# Side-chain changes in a minibinder against CysO

The binder covered a stretch of β-sheet on the bacterial sulfur carrier protein CysO, together with the loops around it. Methionine, tyrosine and valine side chains gave this surface a largely nonpolar centre. An acid-rich loop bordered it on one side, and the C-terminal tail on another.

Target sequence: MSATLRLPAVLARAAGGTTVHEVRGATVGEVVAEVAGRFPELGTRLRDARGEPYPYVMFYLDDEDIRFQQGFATPVPDGAEIVVVPAIAGG

The starting design was a helical minibinder of 93 residues that faced the target mainly with its first two helices.

Starting sequence: NKATKEDKERIARFHIKLLDEEDIAPSALTIIDDHVMKGTGADEIARHGTIVFENLNEENRKEFIKVVKLMIKMTDKKEIRKALREVVKKFEN

Computed backbone of the complex, before any changes:
Amino acid sequence: MSATLRLPAVLARAAGGTTVHEVRGATVGEVVAEVAGRFPELGTRLRDARGEPYPYVMFYLDDEDIRFQQGFATPVPDGAEIVVVPAIAGG
Amino acid sequence: NKATKEDKERIARFHIKLLDEEDIAPSALTIIDDHVMKGTGADEIARHGTIVFENLNEENRKEFIKVVKLMIKMTDKKEIRKALREVVKKFEN
């Protein structure tokens, strides 16, 4: 039961410098929580203090924007790819 | 007309493509998308539309225009639809 999380370089710096991570979770929110447990600094960039997604950080699940699904409650199939796209992609 | 699932997937793939291929355009496109979803910031859409277009190669410029046309379907806000149509008009040719 695993999925892939792909991060742009600016976020990967908060995740040990690695852009592609094997992740686990039944929903996108669970995936985010799992990766935040491994990399707390990354976690603060993916969700606010309430655990809600930031409006300027987009999540795509197999090319589908989770804003048009169930947000962080969106189910994650085995083998899915989640891509994180922040509005500000610094160098 | 509202955007179809396929329309939304095409928009998503373009965001992802630009993130891999470009430095400046991905952030500007994300800002446009956010304003479309909020239903505000028609002037910001116009400004960032120019930024996206000027920072894309010819292939990506063609796809950007198609994506903007799809973004029109993502909002009921008249001023936002107008701003998106003006981006298309300005850069389509």
């Amino acid at each position: 039961m695993s999925a892939t999380l792909r991060l742009p370089a600016v976020l990967a710096r908060a995740a040990g410098g690695t852009t592609v991570h094997e992740v686990r979770g039944a929903t996108v929110g669970e995936v985010v929580a799992e990766v935040a447990g491994r990399f707390p600094e990354l976690g603060t960039r993916l969700r606010d203090a309430r655990g809600e997604p930031y409006p300027y950080v987009m999540f795509y699940l197999d090319d589908e924007d989770i804003r048009f699904q169930q947000g962080f409650a969106t189910p994650v199939p085995d083998g899915a790819e989640i891509v994180v796209v922040p509005a500000i992609a610094g160098g | 007309n509202k955007a179809t699932k396929e329309d939304k997937e095409r928009i998503a793939r373009f965001h992802i493509k630009l993130l891999d291929e470009e430095d400046i355009a991905p952030s500007a496109l994300t800002i446009i998308d956010d304003h479309v979803m909020k239903g505000t910031g028609a002037d910001e859409i116009a400004r960032h539309g120019t930024i996206v277009f000027e920072n894309l190669n010819e292939e990506n410029r063609k796809e950007f225009i198609k994506v903007v046309k799809l973004m029109i379907k993502m909002t009921d806000k008249k001023e936002i639809r107008k701003a998106l149509r003006e981006v298309v008009k300005k850069f389509e040719n």

All structures and outcomes described here were computed, and none was measured in an experiment. Each mutant was made from the best design so far and compared with it, and every change refers to the binder.

## Mutant 1: p.Asp33Glu

The change p.Asp33Glu lengthened an acidic side chain on helix 2 that lay against target Met58 and formed a salt bridge with target Arg67. For this variant, predicted binding deteriorated. No reliable placement on the target emerged, so contacts could not explain the result. Since the charge was conserved, the extra methylene may have put the carboxylate in an unfavorable spot. Asp33 was kept.

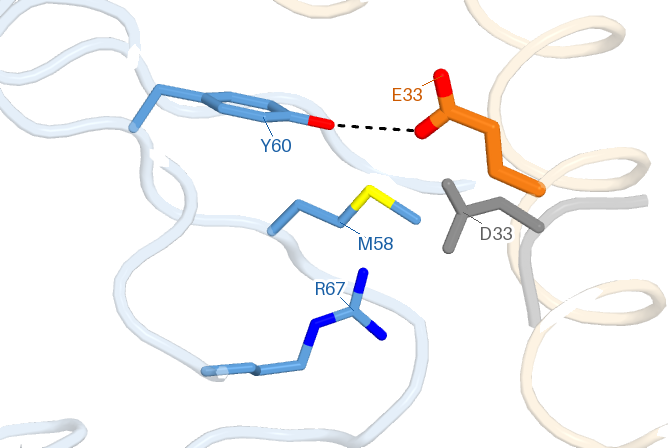
The p.Asp33Glu site, with the old side chain in gray, the new one in orange, and target Met58, Tyr60 and Arg67 in blue. Here and below, any dashes link polar atoms that lie close in one sampled model; the text counts only contacts that most of the models share.

## Mutant 2: p.Ile16Val

On helix 1, p.Ile16Val shortened a side chain that rested on target Tyr60 and Val83. The binder bearing it was predicted to engage the target less tightly than the starting design. Its bound arrangement was uncertain, but isoleucine's additional carbon plausibly helped cover this nonpolar part of the sheet. Ile16 stayed.

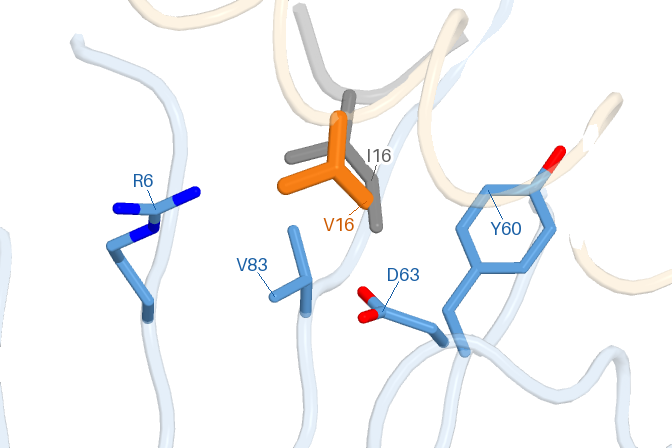
The p.Ile16Val site with target Arg6, Tyr60, Asp63 and Val83.

## Mutant 3: p.Glu9Arg

The change p.Glu9Arg reversed the charge of a helix 1 residue that sat against target Glu64, acid beside acid. According to the structural model, it increased binding. Arg9 formed a salt bridge with target Glu64, and binder Arg13 gained one with target Asp63. Turning repulsion into attraction at the acidic loop was the likely reason, and the change was carried forward.

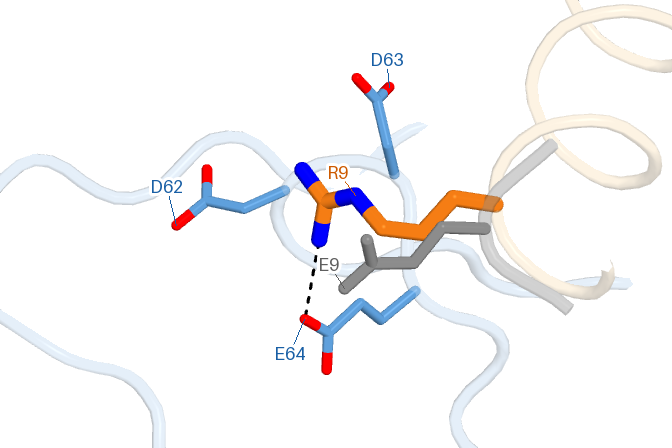
The p.Glu9Arg site beside target Asp62, Asp63 and Glu64.

## Mutant 4: p.Asp34Tyr

On helix 2, p.Asp34Tyr replaced an aspartate that touched target Tyr56. Computed binding improved greatly for this variant. Tyr34 lay against target Pro55, binder His15 reached target Val85, and binder Thr30 gained contact with target Pro86 and a hydrogen bond to the target Val85 backbone. Removing a charge from beside the target's rings may have let the helix settle more closely. The change was adopted.

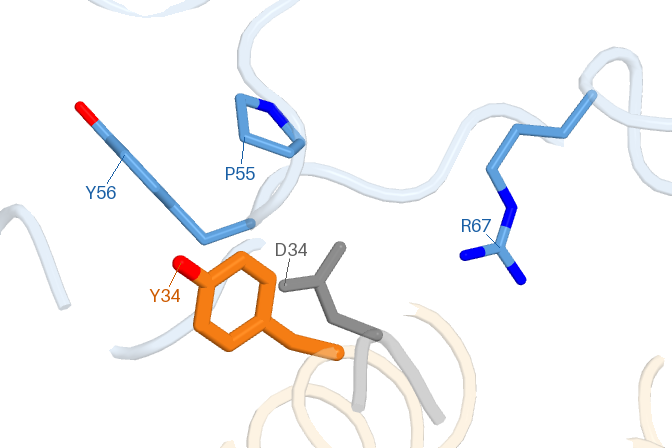
The p.Asp34Tyr site with target Pro55, Tyr56 and Arg67.

## Mutant 5: p.Lys8Leu, p.Ala12Gln, p.Ile16Gln and p.Met37Ile

This mutant combined p.Lys8Leu and p.Met37Ile, at residues touching target Phe68, with p.Ala12Gln and p.Ile16Gln, at residues over target Tyr60. The resulting binder was expected to engage the target far less tightly than the best design so far. It could not be placed with confidence. Crowding at position 12 or a buried amide at position 16 could have contributed, but the effects were inseparable, and all four changes were dropped.

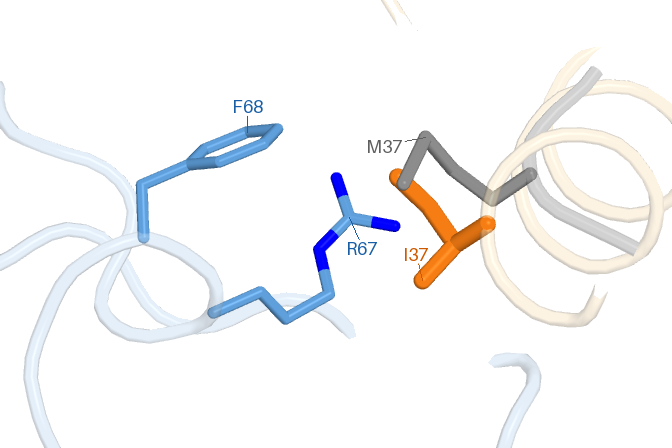
The p.Met37Ile site with target Arg67 and Phe68.

## Mutant 6: p.Lys8Met

The change p.Lys8Met removed the charge from a helix 1 side chain lying along target Phe68. In the structural model, it decreased binding sharply. Met8 still touched the ring, but binder Ser27 lost contact with target Ile88, and binder Thr30 lost its hydrogen bond to target Val85. The local contacts did not explain the drop, though these distant losses suggested a shift of the whole binder. Lys8 was retained.

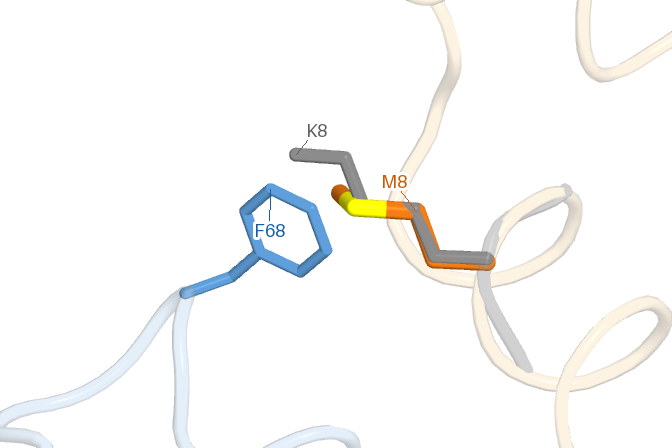
The p.Lys8Met site next to target Phe68.

## Mutant 7: p.His15Asn

On helix 1, p.His15Asn replaced a histidine that hydrogen-bonded to target Tyr60 and lay against both it and target Val85. For this variant, predicted binding deteriorated severely. Asn15 touched only target Tyr60, without the hydrogen bond. Binder Ile31 gained contact with target Tyr56, but binder Thr30 lost its hold on target Val85 and Pro86. Asparagine was probably too short to span the sheet as the imidazole had, and His15 stayed.

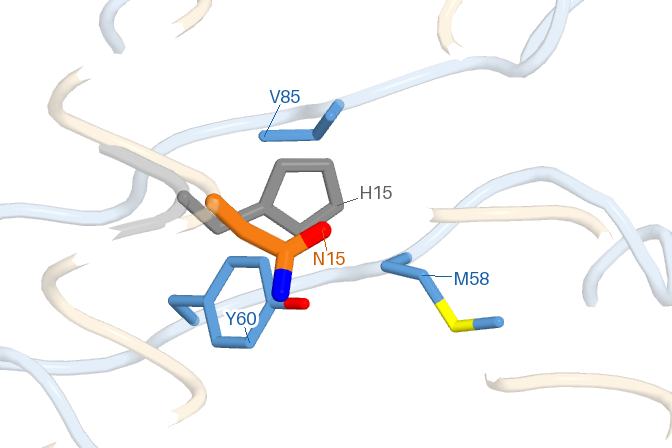
The p.His15Asn site with target Met58, Tyr60 and Val85.

## Mutant 8: p.Lys8Arg, p.Thr30Asn, p.Asp33Ile and p.Lys66Glu

Here p.Lys8Arg altered a neighbor of target Phe68, p.Thr30Asn the residue bonded to the target Val85 backbone, and p.Asp33Ile the partner of target Arg67. With them came p.Lys66Glu, at a helix 4 position without lasting target contact. The modelled binder engaged the target much less tightly than the best design so far.

Arg8 still met target Phe68, and Asn30 hydrogen-bonded to the backbone of target Tyr56 and Val85 but no longer touched target Pro86 or Ala87. Ile33 kept target Met58 and gave up the salt bridge. No single cause could be assigned from this mutant, and nothing was carried forward.

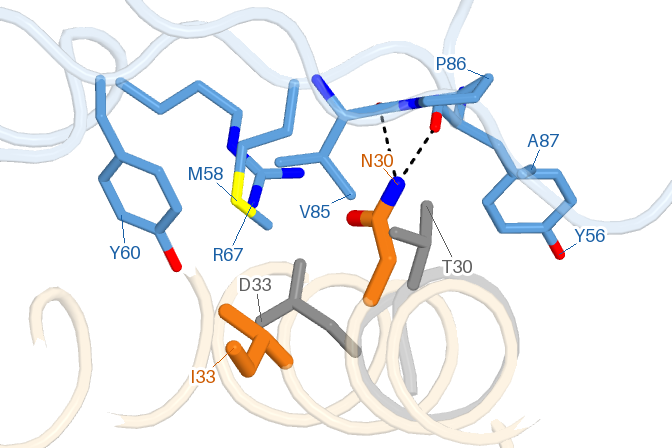
The p.Thr30Asn and p.Asp33Ile sites with target Tyr56, Met58, Tyr60, Arg67, Val85, Pro86 and Ala87.

## Mutant 9: p.Ala12Met

The change p.Ala12Met enlarged a helix 1 residue tucked against target Tyr60 and Asp63. According to the structural model, it decreased binding greatly. Met12 kept the same neighbors, but binder Arg9 lost its salt bridge to target Glu64, and binder Arg13 no longer rested on target Asp63. The larger side chain probably propped the helix away from the acidic loop. Ala12 was kept.

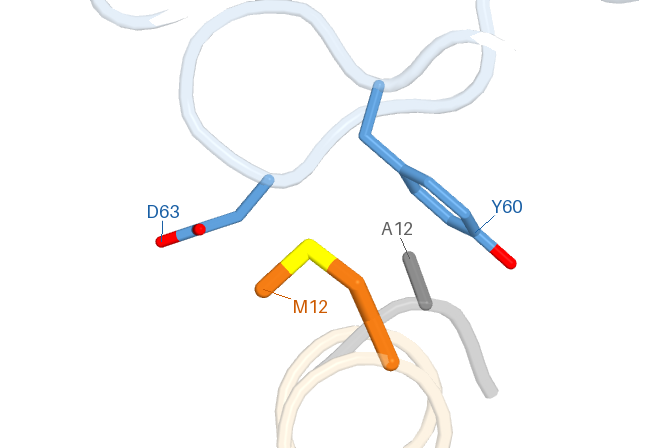
The p.Ala12Met site with target Tyr60 and Asp63.

## Mutant 10: p.Asp33Lys

The change p.Asp33Lys reversed the charge of a residue that touched target Met58 and paired with target Arg67, while also lying near target Asp65. For this variant, predicted binding persisted about unchanged. Lys33 stayed on target Met58, formed a salt bridge with target Asp65 and hydrogen-bonded to target Tyr60, while binder His35 bonded to target Tyr56. With both charges available nearby, one pairing apparently substituted for the other. Asp33 remained in the design.

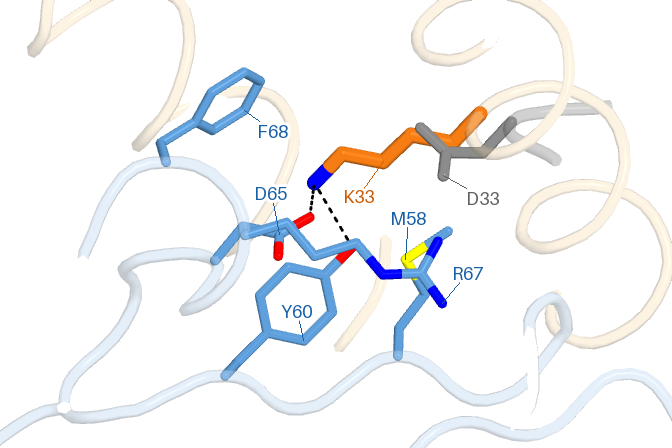
The p.Asp33Lys site among target Met58, Tyr60, Asp65, Arg67 and Phe68.

## Mutant 11: p.Lys5Met, p.Ile16Leu, p.Leu19Val and p.Thr30Trp

On helix 1, p.Lys5Met replaced a salt-bridge partner of target Glu64, p.Ile16Leu a residue on target Tyr60 and Val83, and p.Leu19Val one on target Pro8 and Val85. On helix 2, p.Thr30Trp replaced the threonine enclosed by target Tyr56, Met58, Pro86 and Ala87. This binder was predicted to engage the target far less tightly than the best design so far. No dependable complex was obtained. Tryptophan may have been too bulky for its site, although that change was not isolated. The set was discarded.

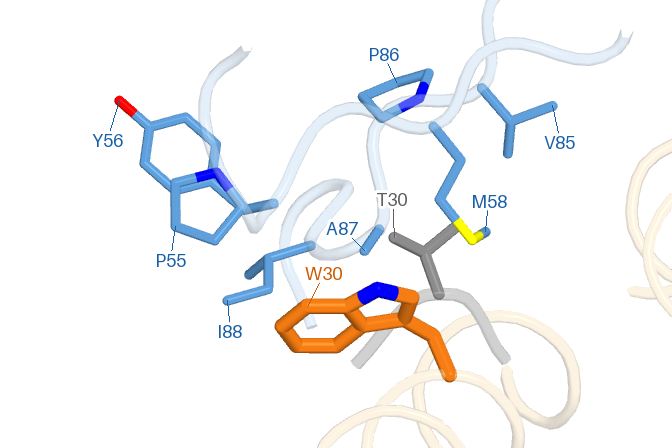
The p.Thr30Trp site with target Pro55, Tyr56, Met58 and Val85 through Ile88.

## Mutant 12: p.Arg13Asn

The change p.Arg13Asn replaced a helix 1 arginine that lay on target Asp63 and formed a salt bridge with it. The structural model indicated a large decrease in binding. Asn13 kept the contact without the charge pairing, and binder His15 and Thr30 both lost interactions with target Val85. A short, neutral side chain probably anchored the helix less well at the acidic loop. Arg13 stayed.

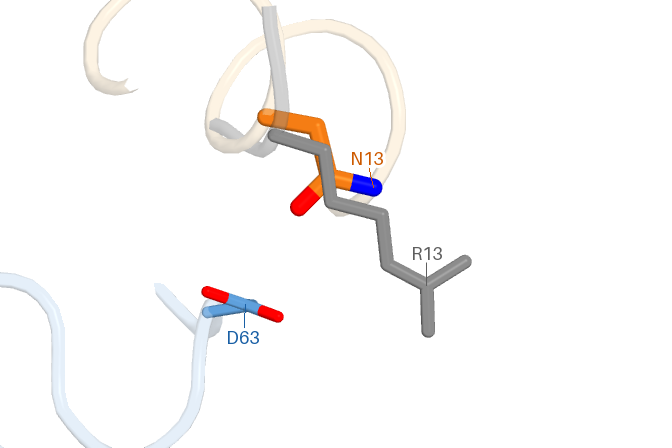
The p.Arg13Asn site beside target Asp63.

## Mutant 13: p.Thr30Asn

This time p.Thr30Asn was made alone, at the residue that bonded to the target Val85 backbone amid target Tyr56, Met58, Pro86 and Ala87. Computed binding deteriorated greatly for the variant. Asn30 preserved the hydrogen bond but lay against only target Met58, suggesting that threonine's branched shape and methyl group mattered alongside its hydroxyl. This change could have been enough to account for the decline in mutant 8. Thr30 was retained.

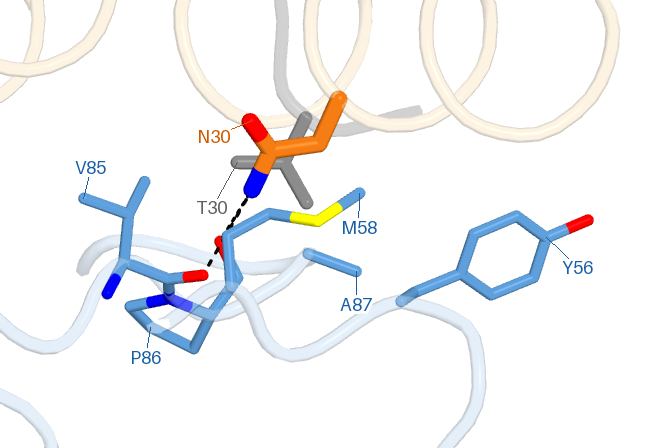
The p.Thr30Asn site with target Tyr56, Met58, Val85, Pro86 and Ala87.

## Mutant 14: p.Lys5Arg, p.Leu19Ala, p.Asp23Glu and p.Pro26Ala

The change p.Lys5Arg altered a partner of target Glu64, and p.Leu19Ala trimmed a residue on target Pro8 and Val85. Early in helix 2, p.Asp23Glu lengthened a residue with no persistent target contact, and p.Pro26Ala replaced one that grazed target Val85. The binder bearing all four was predicted to engage the target more tightly than the best design so far.

Glu23 hydrogen-bonded to the target Ala9 backbone, Arg5 kept the salt bridge, Ala19 touched only target Val85, and Ala26 still grazed it. Binder His15 gained target Met58 and binder His35 bonded to target Tyr56, while binder Arg13 lost its salt bridge. Glutamate's reach or alanine's preference for helices may have helped, but neither was tested alone. All four were carried forward.

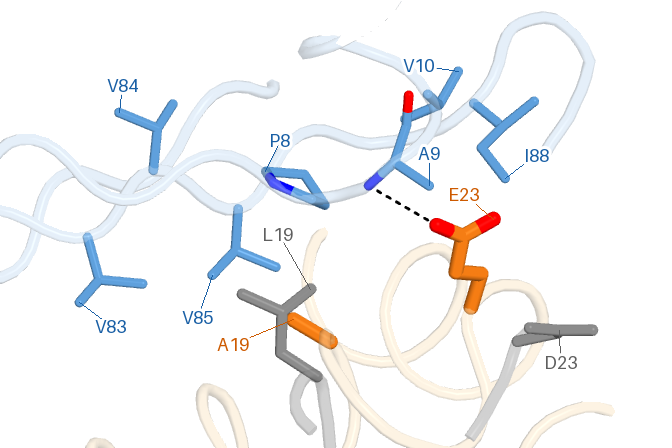
The p.Leu19Ala and p.Asp23Glu sites with target Pro8 through Val10, Val83 through Val85, and Ile88.

## Mutant 15: p.Arg5Asp, p.Arg13Ile, p.Ser27Thr and p.Tyr34Met

The changes p.Arg5Asp and p.Arg13Ile removed arginines that met target Glu64 and Asp63, respectively. Alongside them, p.Ser27Thr altered a residue bonded to the target Ile88 backbone, and p.Tyr34Met one resting on target Pro55 and Tyr56. According to the structural model, the combination decreased binding steeply.

Asp5 made no lasting contact, and Thr27 touched target Ala87 and Ile88 without the hydrogen bond. Ile13 and Met34 kept their neighbors, but binder His15 lost target Met58 and Val85. Reduced positive charge facing the acidic loop was one plausible contributor. None of the changes was kept.

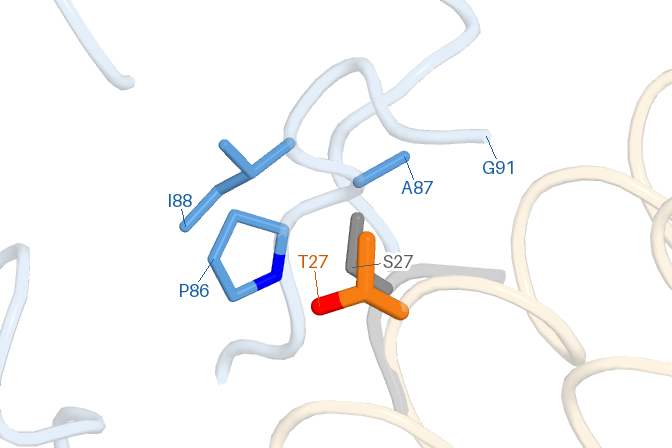
The p.Ser27Thr site with target Pro86, Ala87, Ile88 and Gly91.

## Mutant 16: p.Asp20Asn

On helix 1, p.Asp20Asn neutralized a residue that formed a salt bridge with target Arg6. For this variant, expected binding stayed about the same. Asn20 only brushed the arginine, which suggested that the peripheral salt bridge had added little, perhaps because water competed for both charges. Asp20 was left in place.

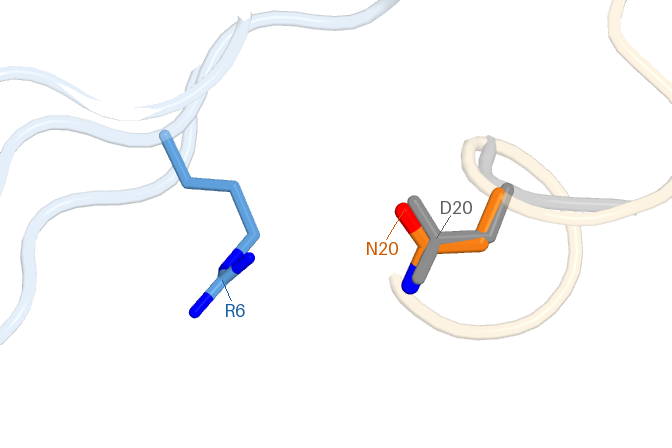
The p.Asp20Asn site beside target Arg6.

## Mutant 17: p.Tyr34Asn

The change p.Tyr34Asn put a small amide in place of the ring that lay on target Pro55 and Tyr56. The modelled binder engaged the target about as tightly as the best design so far. Asn34 touched both residues and hydrogen-bonded to the target Pro55 backbone, although binder Glu23 and His35 lost their hydrogen bonds. Because asparagine resembles an uncharged aspartate, the earlier gain here probably owed more to losing the charge than to adding a ring. Tyr34 was kept.

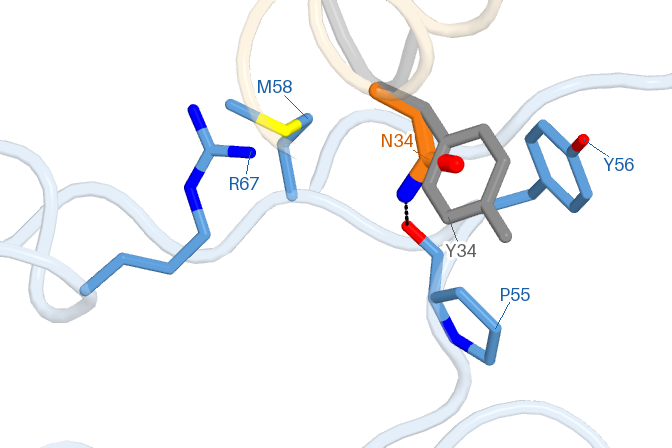
The p.Tyr34Asn site with target Pro55, Tyr56, Met58 and Arg67.

## The final design and what the predictions favored

The best design overall was mutant 14, which carried p.Lys5Arg, p.Glu9Arg, p.Leu19Ala, p.Asp23Glu, p.Pro26Ala and p.Asp34Tyr. Its predicted binding was far better than that of the starting design, and its interface was modelled with confidence.

Final sequence: NKATREDKRRIARFHIKLADEEEIAASALTIIDYHVMKGTGADEIARHGTIVFENLNEENRKEFIKVVKLMIKMTDKKEIRKALREVVKKFEN

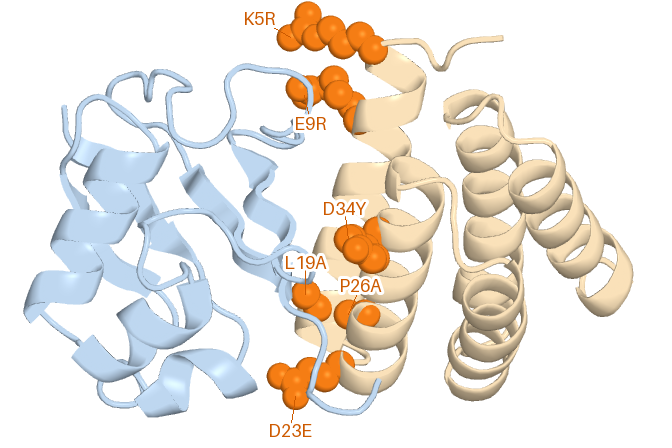
The whole final complex, with the target in pale blue, the binder in pale orange, and side chains that differ from the start as orange spheres.

On binder helix 1, the predictions favored long, positive side chains at positions 9 and 13, facing target Glu64 and Asp63, and lysine at position 8, against target Phe68. Position 5 was also basic in every leading design, though never varied alone. Over the sheet, they favored a small alanine at 12, histidine at 15 and isoleucine at 16.

On binder helix 2, they favored threonine at 30, which combined close packing with a hydrogen bond to the target backbone, and an uncharged residue at 34, either tyrosine or asparagine. Position 33 accepted aspartate or lysine, and the charge at position 20 on helix 1 appeared dispensable.

The predictions argued against acidic residues at binder positions 9 and 34, glutamate at 33, bulk at 12, shorter side chains at 15 and 16, asparagine at 30, and neutral replacements at 8 and 13.